# Nanobody mutants against the UPF0434 protein SU32_16140

Our target was the UPF0434 protein SU32_16140, from Alphaproteobacteria: MDEGEKAENVLLAGKMLQLLVCPLTKQSLKYDKERQELISLSARLAYPVRGGIPILLPSEARHLEEGDMAKKI

Our starting binder was this nanobody, numbered sequentially along its chain: EVQLVESGGGLVKPGGSLRLSCAASGRTISNYVMAWFRQAPGKEREFVSAINGYGLKLYADSVKGRFTISRDNAKNSLYLQMNSLRAEDTAVYYCAAFAVGYDSSSSGGPAYWGQGTLVTVSS

Here is the predicted structure of the unmutated complex.
């Protein structure tokens, strides 16, 4: 429990975030640290981050609501 | 799970070149974000370069134009071509793999690190 959180932040921080792209659109993703999600505005999907692992699968993604679109842009 | 083994480190004169290799085993790394980090004595580990599963590359400003990252998915390997080496490039270089997507076939964690290979740039 205590050690897992530190390893997971390398990919989600700074410049390396550019390497995470939406599998449907191939466009960059925006990281919502509070919700532990990677947002694809063009696909209207939020991909989960579980245990520090981006789960870039559309079948696992949450569909964005109107409020999500207004705040994440 | 994934095991990473770096090789190709050594002593090189300033202005010289060196090619690092990282062999991955245990699973195919084609969908992983692969990266090189380095740690000089007395300093914190720092990002050098990364490449994603689609071939998009990223470099630290300090190495851009001098280092080239590449991968060979058929050999399950990652490479770093280092040209125009400088004394400040002296460090232990680490290969890293960062999971992307659901991993139903392994109990591994979000990241894997190699043991490192020493690069010394000195006259």
């Amino acid at each position: 429990m205590d050690e897992g959180e530190k390893a997971e932040n390398v990919l989600l921080a700074g410049k390396m975030l550019q390497l995470l792209v939406c599998p449907l659109t191939k466009q960059s993703l925006k990281y919502d640290k509070e919700r532990q999600e990677l947002i694809s505005l063009s696909a209207r999907l939020a991909y989960p981050v579980r245990g520090g692992i981006p789960i870039l699968l559309p079948s696992e993604a949450r569909h964005l609501e109107e409020g999500d679109m207004a705040k994440k842009i | 799970e994934v095991q990473l083994v770096e090789s190709g480190g050594g002593l090189v004169k300033p202005g010289g070149s060196l090619r690092l290799s990282c062999a991955a085993s245990g699973r195919t790394i084609s969908n992983y974000v692969m990266a090189w980090f380095r740690q000089a004595p007395g300093k914190e580990r720092e990002f050098v370069s990364a490449i994603n599963g689609y071939g998009l590359k990223l470099y630290a400003d300090s190495v851009k134009g001098r280092f080239t990252i590449s991968r060979d998915n058929a050999k399950n390997s990652l490479y770093l071509q280092m040209n125009s080496l400088r004394a400040e490039d002296t460090a232990v270089y680490y290969c890293a793999a960062f999971a992307v997507g659901y991993d139903s076939s392994s109990s591994g964690g979000p990241a894997y690190w190699g043991q490192g290979t020493l690069v010394t740039v000195s006259s």

Every structure and every effect on binding described here was computed, and none was measured.

## 1. A50I

The first mutant carried A50I in CDR2, and it was predicted to be severely damaging. The alanine had only grazed the target's M16 and L19, and with isoleucine the binder could not be placed reliably. A larger side chain may have lacked room against that helix, so the starting design was kept.

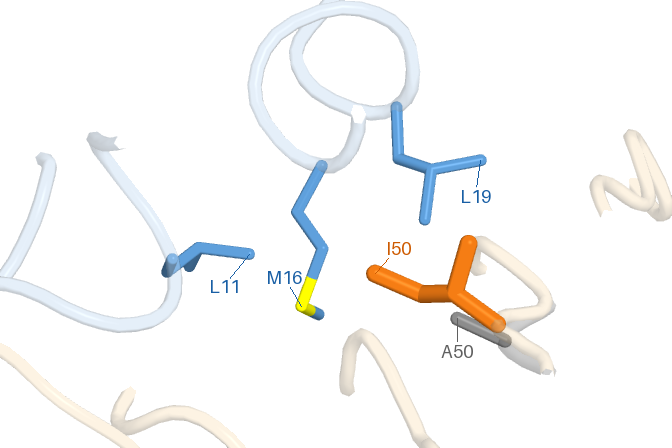
A50I laid onto the earlier design's pose, with the old side chain gray, the new one orange and target residues L11, M16 and L19 blue. Throughout, dashed lines are the polar contacts of just the one model drawn; only those that persist from model to model count as bonds in the text.

## 2. V33F and A99W

Next came V33F in CDR1 with A99W in CDR3, and predicted binding was weaker than for the starting design. V33 had rested against the target's L11 and L19, whereas F33 left L11 and met M16, L19 and L20. Tryptophan, like the alanine it replaced, touched only target I53.

Elsewhere, binder R45 gained a salt bridge to target E5, and binder V100 reached target P54. The added contacts did not explain the decline, and neither mutation could be blamed individually.

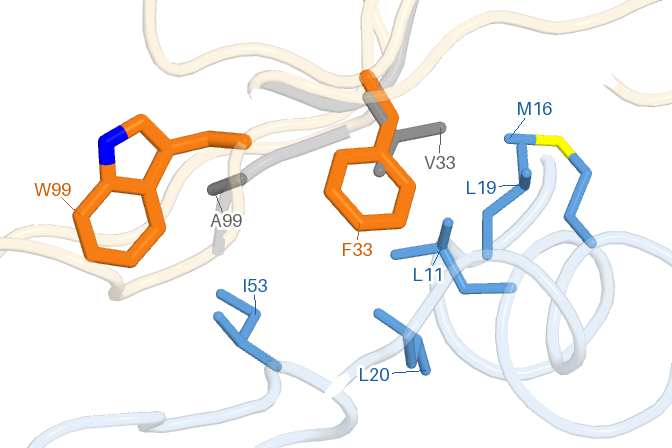
V33F and A99W with target residues L11, M16, L19, L20 and I53.

## 3. Y54Q

Y54Q, in CDR2, was predicted to be tolerated, ranking about level with the start. The tyrosine had lain against the target's V21 and K26, while glutamine found no lasting partner. That suggested the ring's contacts contributed little. With nothing gained, the tyrosine stayed.

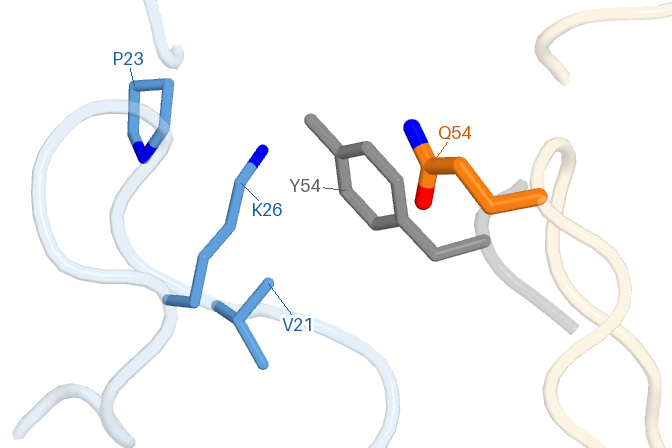
Y54Q beside target residues V21, P23 and K26.

## 4. V100R and G101V

Two adjacent CDR3 mutations, V100R and G101V, together ranked far lower than the start. V100 had touched target L56, and G101 had made a backbone-to-backbone hydrogen bond with target P54. The mutant gave no trustworthy pose, so the fate of those contacts was unclear, and this result alone could not separate the two mutations.

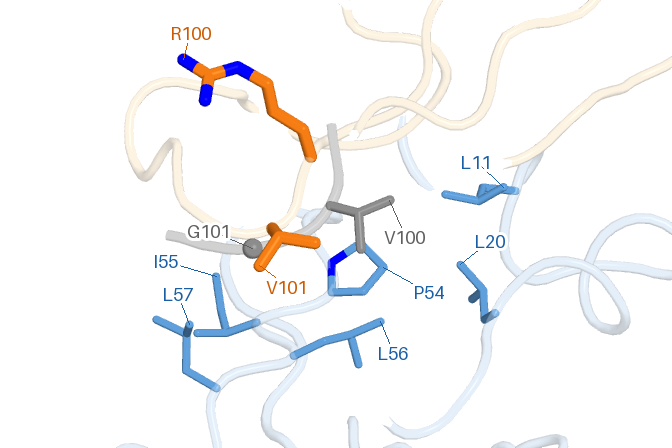
V100R and G101V laid onto the earlier design's pose, near target residues P54, I55, L56 and L57.

## 5. Y54W and L56V

Back in CDR2, Y54W with L56V left predicted binding essentially unchanged. Tryptophan covered the target's V21 and K26 as tyrosine had, and valine kept the leucine's contact with target L19. Exchanging one aromatic and one aliphatic side chain for their relatives apparently preserved the fit. Neither was carried forward.

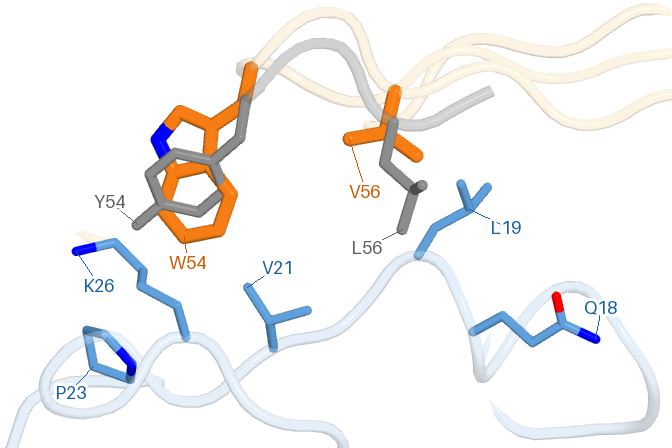
Y54W and L56V with target residues L19, V21 and K26.

## 6. L58Y and V100L

The mutant combining L58Y in CDR2 with V100L in CDR3 was inferior to the start by the score. Binder L58 had sat against the target's K15, M16 and L19, and binder V100 against target L56. Both replacements were larger, which made crowding plausible, but the modelled complex was too uncertain to show it at either site.

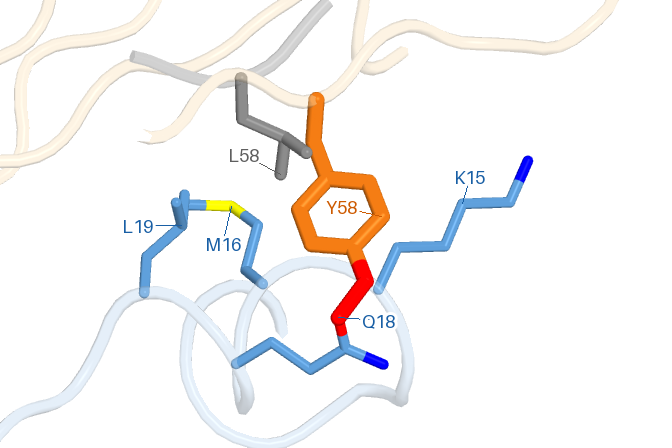
L58Y with target residues K15, M16, Q18 and L19.

## 7. G101V

What did G101V do on its own? It was predicted to boost binding, and this mutant became the best design so far. Valine kept the backbone hydrogen bond to target P54, added one to the backbone of target L56, and laid its side chain against the target's I55 and L57. Binder V100 also picked up target P54, while binder V33 lost target L19.

Valine favors an extended backbone, so it probably steadied a strand-like pairing while covering hydrophobic surface that glycine could not. The result also pointed to V100R as the harmful mutation in mutant 4.

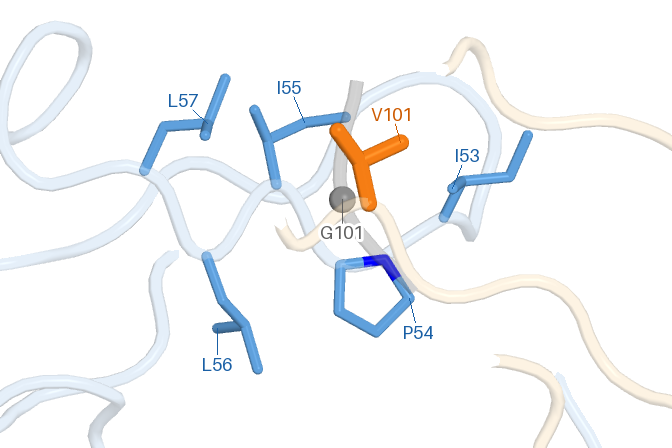
G101V along target residues I53, P54, I55, L56 and L57.

## 8. L58D

With V101 now in place, L58D was predicted to diminish binding sharply. The leucine had touched the target's K15 and L19; aspartate kept L19 and formed a hydrogen bond to target Q18. In the binder's framework, F47 gained contact with target K15, but D61 lost its salt bridge to that lysine. The new hydrogen bond probably could not repay both this loss and the cost of putting a charge against a leucine.

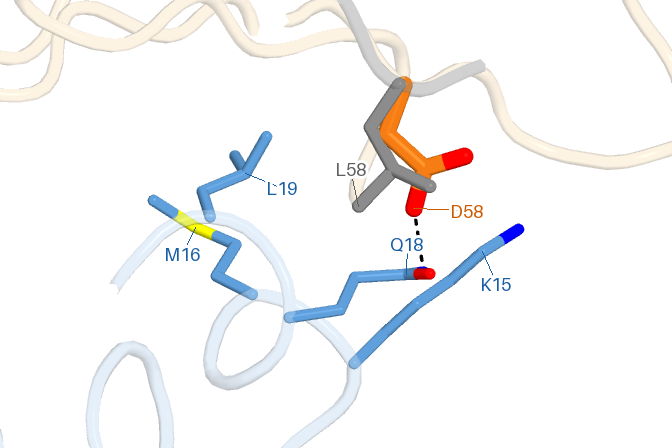
L58D facing target residues K15, M16, Q18 and L19.

## 9. N52D and Y54W

The CDR2 pair N52D and Y54W ranked far lower than the best design so far. W54 retained the contacts with the target's V21 and K26. D52 still touched target L19, but the asparagine's hydrogen bond to that residue's backbone was gone. An amide can donate a hydrogen bond to a backbone carbonyl and a carboxylate cannot, which made N52D the likelier cause.

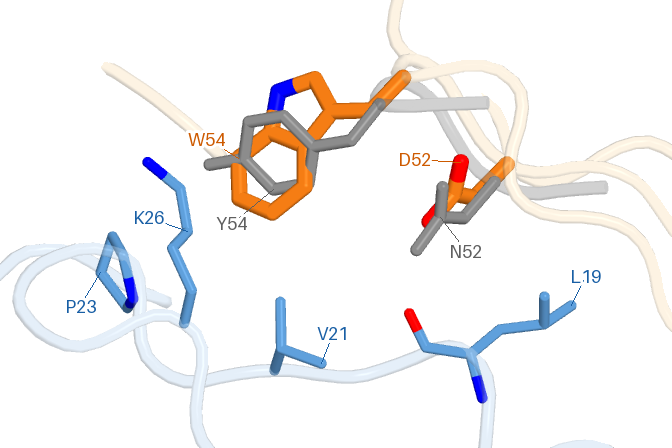
N52D and Y54W with target residues L19, V21, P23 and K26.

## 10. Y54W

Y54W alone was predicted to be neutral, and it was not kept. Either ring lay against the target's V21 and K26. Because this mutant differed from the previous one only at binder position 52, the large drop there could now be assigned to N52D.

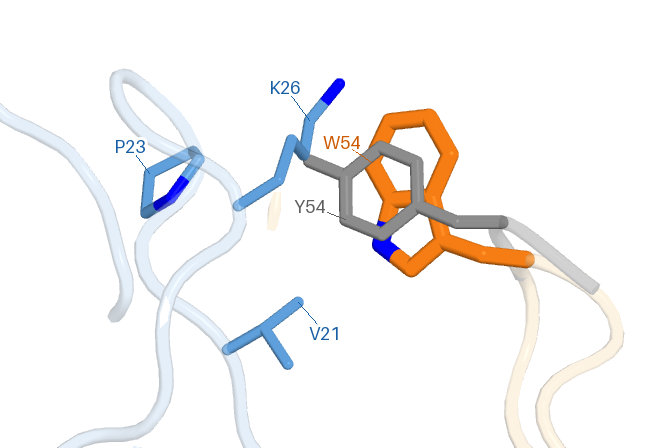
Y54W beside target residues V21, P23 and K26.

## 11. F98Y

F98Y added a hydroxyl group in CDR3, and predicted binding was weaker. The ring still met the target's V10, L11 and M16, but the binder's framework residue F37 lost its contacts with V10 and M16. The polar group seemed to disturb a hydrophobic cluster, with the cost appearing at a neighboring side chain.

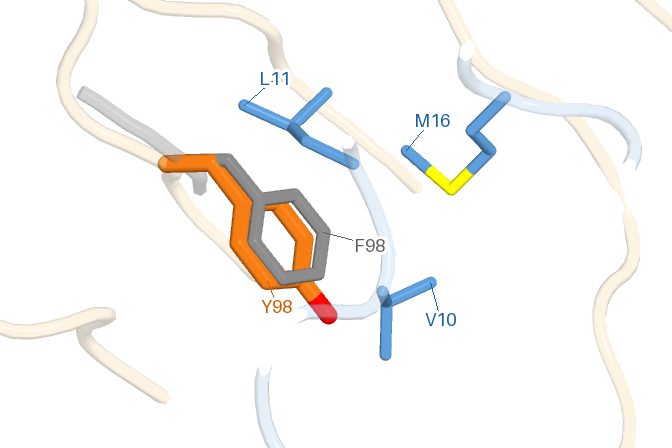
F98Y with target residues V10, L11 and M16.

## 12. L56I and V100T

L56I in CDR2 together with V100T in CDR3 was predicted to be highly damaging. Beforehand, binder L56 had contacted target L19, and binder V100 the target's P54 and L56. Afterward, no dependable pose emerged. Threonine's hydroxyl may have suited that nonpolar patch poorly, although a contribution from the isoleucine could not be excluded.

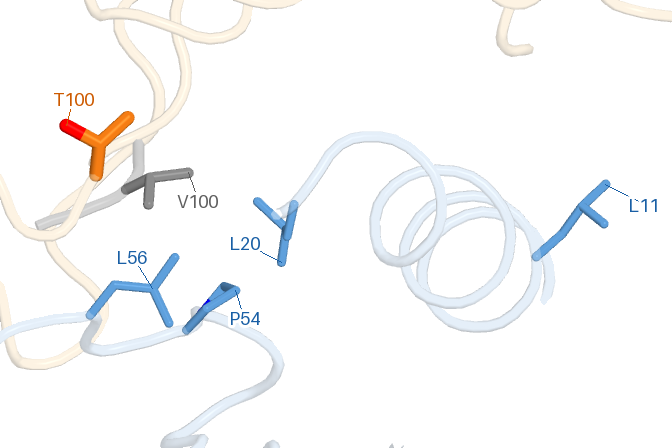
V100T with target residues L11, L20, P54 and L56.

## 13. L56R

L56R in CDR2 was predicted to be tolerated, with no real gain, so the leucine remained. Arginine leaned on target L19 just as leucine had. Presumably its aliphatic stem supplied the contact while its charged tip stayed in solvent.

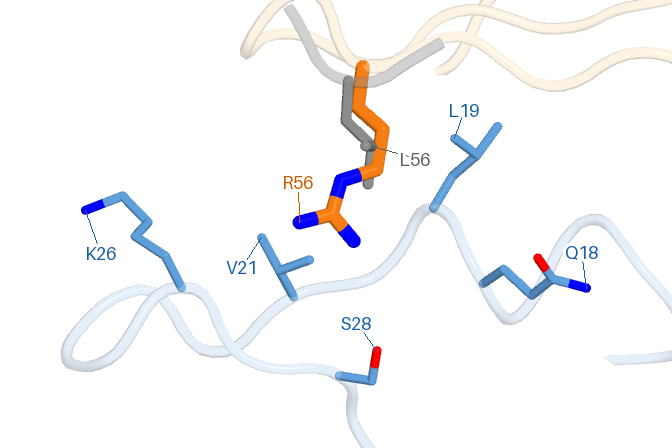
L56R near target residues Q18, L19, V21 and K26.

## 14. V101T

V101T in CDR3 ranked about level with the best design so far. Threonine preserved the backbone hydrogen bonds to the target's P54 and L56 and the contact with I55, but lost L57. The binder's A99 and P110 both gained target I53. Backbone pairing and a beta-branched shape thus appeared to matter more here than a wholly nonpolar side chain. Valine was retained.

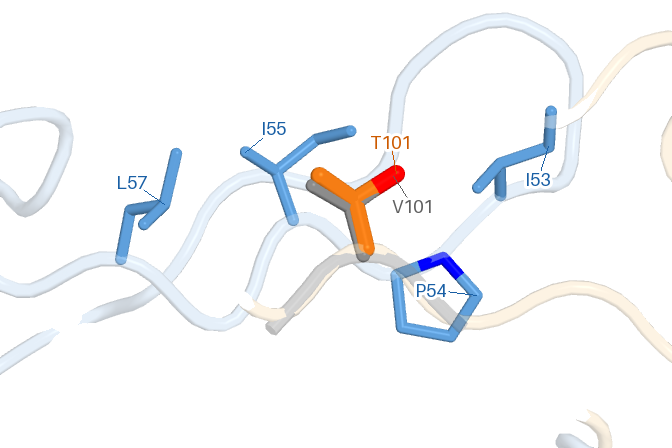
V101T along target residues I53, P54, I55 and L57.

## 15. F98I

Another CDR3 mutant, F98I, was inferior by the score. Isoleucine held on to the target's V10 and L11 but no longer reached M16. Taken with F98Y, this suggested that the site needed both the reach of a ring and a nonpolar tip.

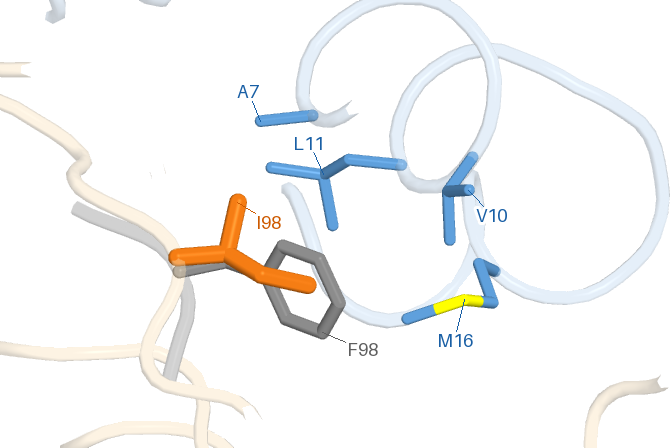
F98I with target residues A7, V10, L11 and M16.

## 16. L58V

L58V in CDR2 was predicted to be advantageous, and it joined G101V in the best design so far. Valine kept the leucine's contacts with the target's K15 and L19 and added Q18, while binder A50 settled against target M16. A shorter side chain may have let the helix sit closer, without the charge that aspartate had brought.

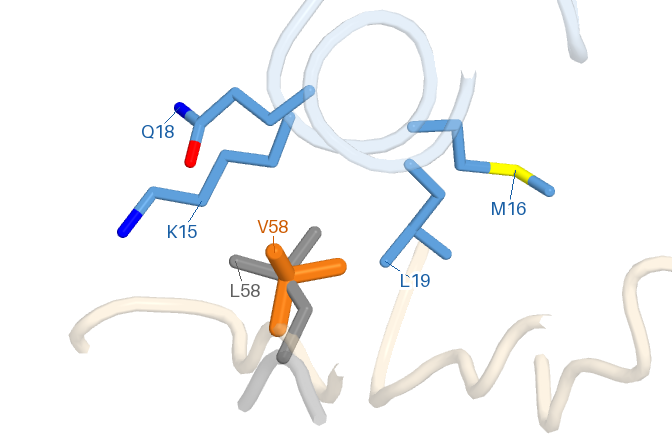
L58V facing target residues K15, M16, Q18 and L19.

## 17. G53R and G109L

With G53R in CDR2 and G109L in CDR3, predicted binding was stronger, and both were kept. Their own contacts did not explain why: position 53 had no stable target partner before or after, and position 109 only brushed target I53 in either form. The binder's A99 and P110 did gain contact with I53, so replacing flexible glycines may have helped shape the loops. Neither mutation could be credited alone.

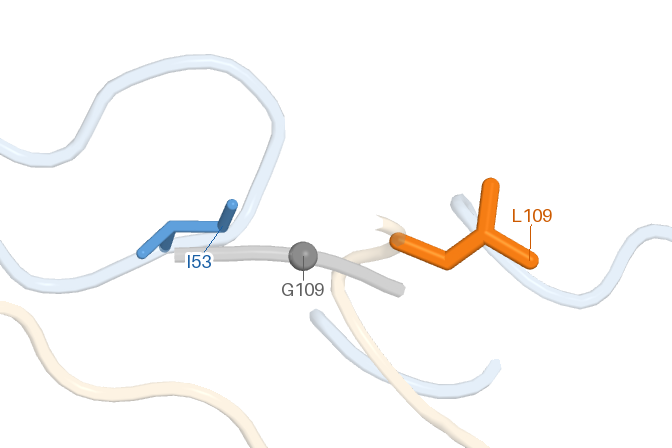
G109L beside target residue I53.

## The best design and what the target wanted

Mutant 17, carrying G53R, L58V, G101V and G109L, was the best overall. It ranked far higher than the start, and its interface was predicted with confidence.

Its sequence was: EVQLVESGGGLVKPGGSLRLSCAASGRTISNYVMAWFRQAPGKEREFVSAINRYGLKVYADSVKGRFTISRDNAKNSLYLQMNSLRAEDTAVYYCAAFAVVYDSSSSGLPAYWGQGTLVTVSS

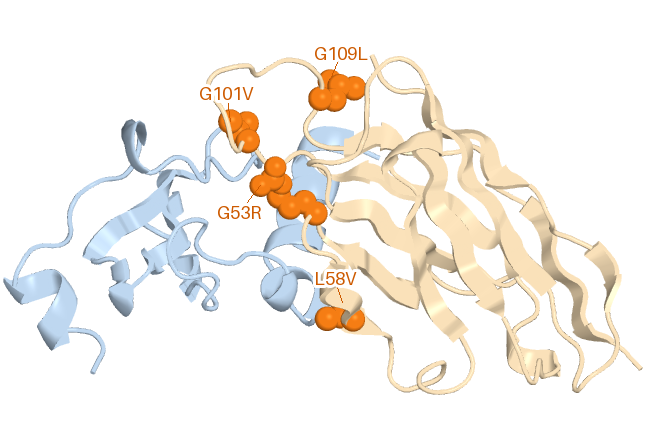
The whole final complex, with the target pale blue, the binder pale orange and the side chains that differ from the start as orange spheres.

So what did the predictions favor? Against the target's helical residues V10, L11, M16 and L19, they favored closely fitted hydrophobic side chains on the binder: phenylalanine at 98, flanked by V33, F37 and F47, a small alanine at 50 and a compact valine at 58. Polar contacts completed this surface, with binder N52 bonding to the backbone of target L19, and binder D61 and the backbone of Y59 engaging target K15.

Along the target's loop from I53 to L57, they favored backbone pairing with CDR3, with valine at 100 and a beta-branched valine or threonine at 101. Binder positions 54 and 56 were more forgiving, and R53 and L109 were favored as a pair.

The predictions argued against extra bulk at 50, aspartate at 52 or 58, arginine at 100, and either adding a hydroxyl or removing the ring at 98.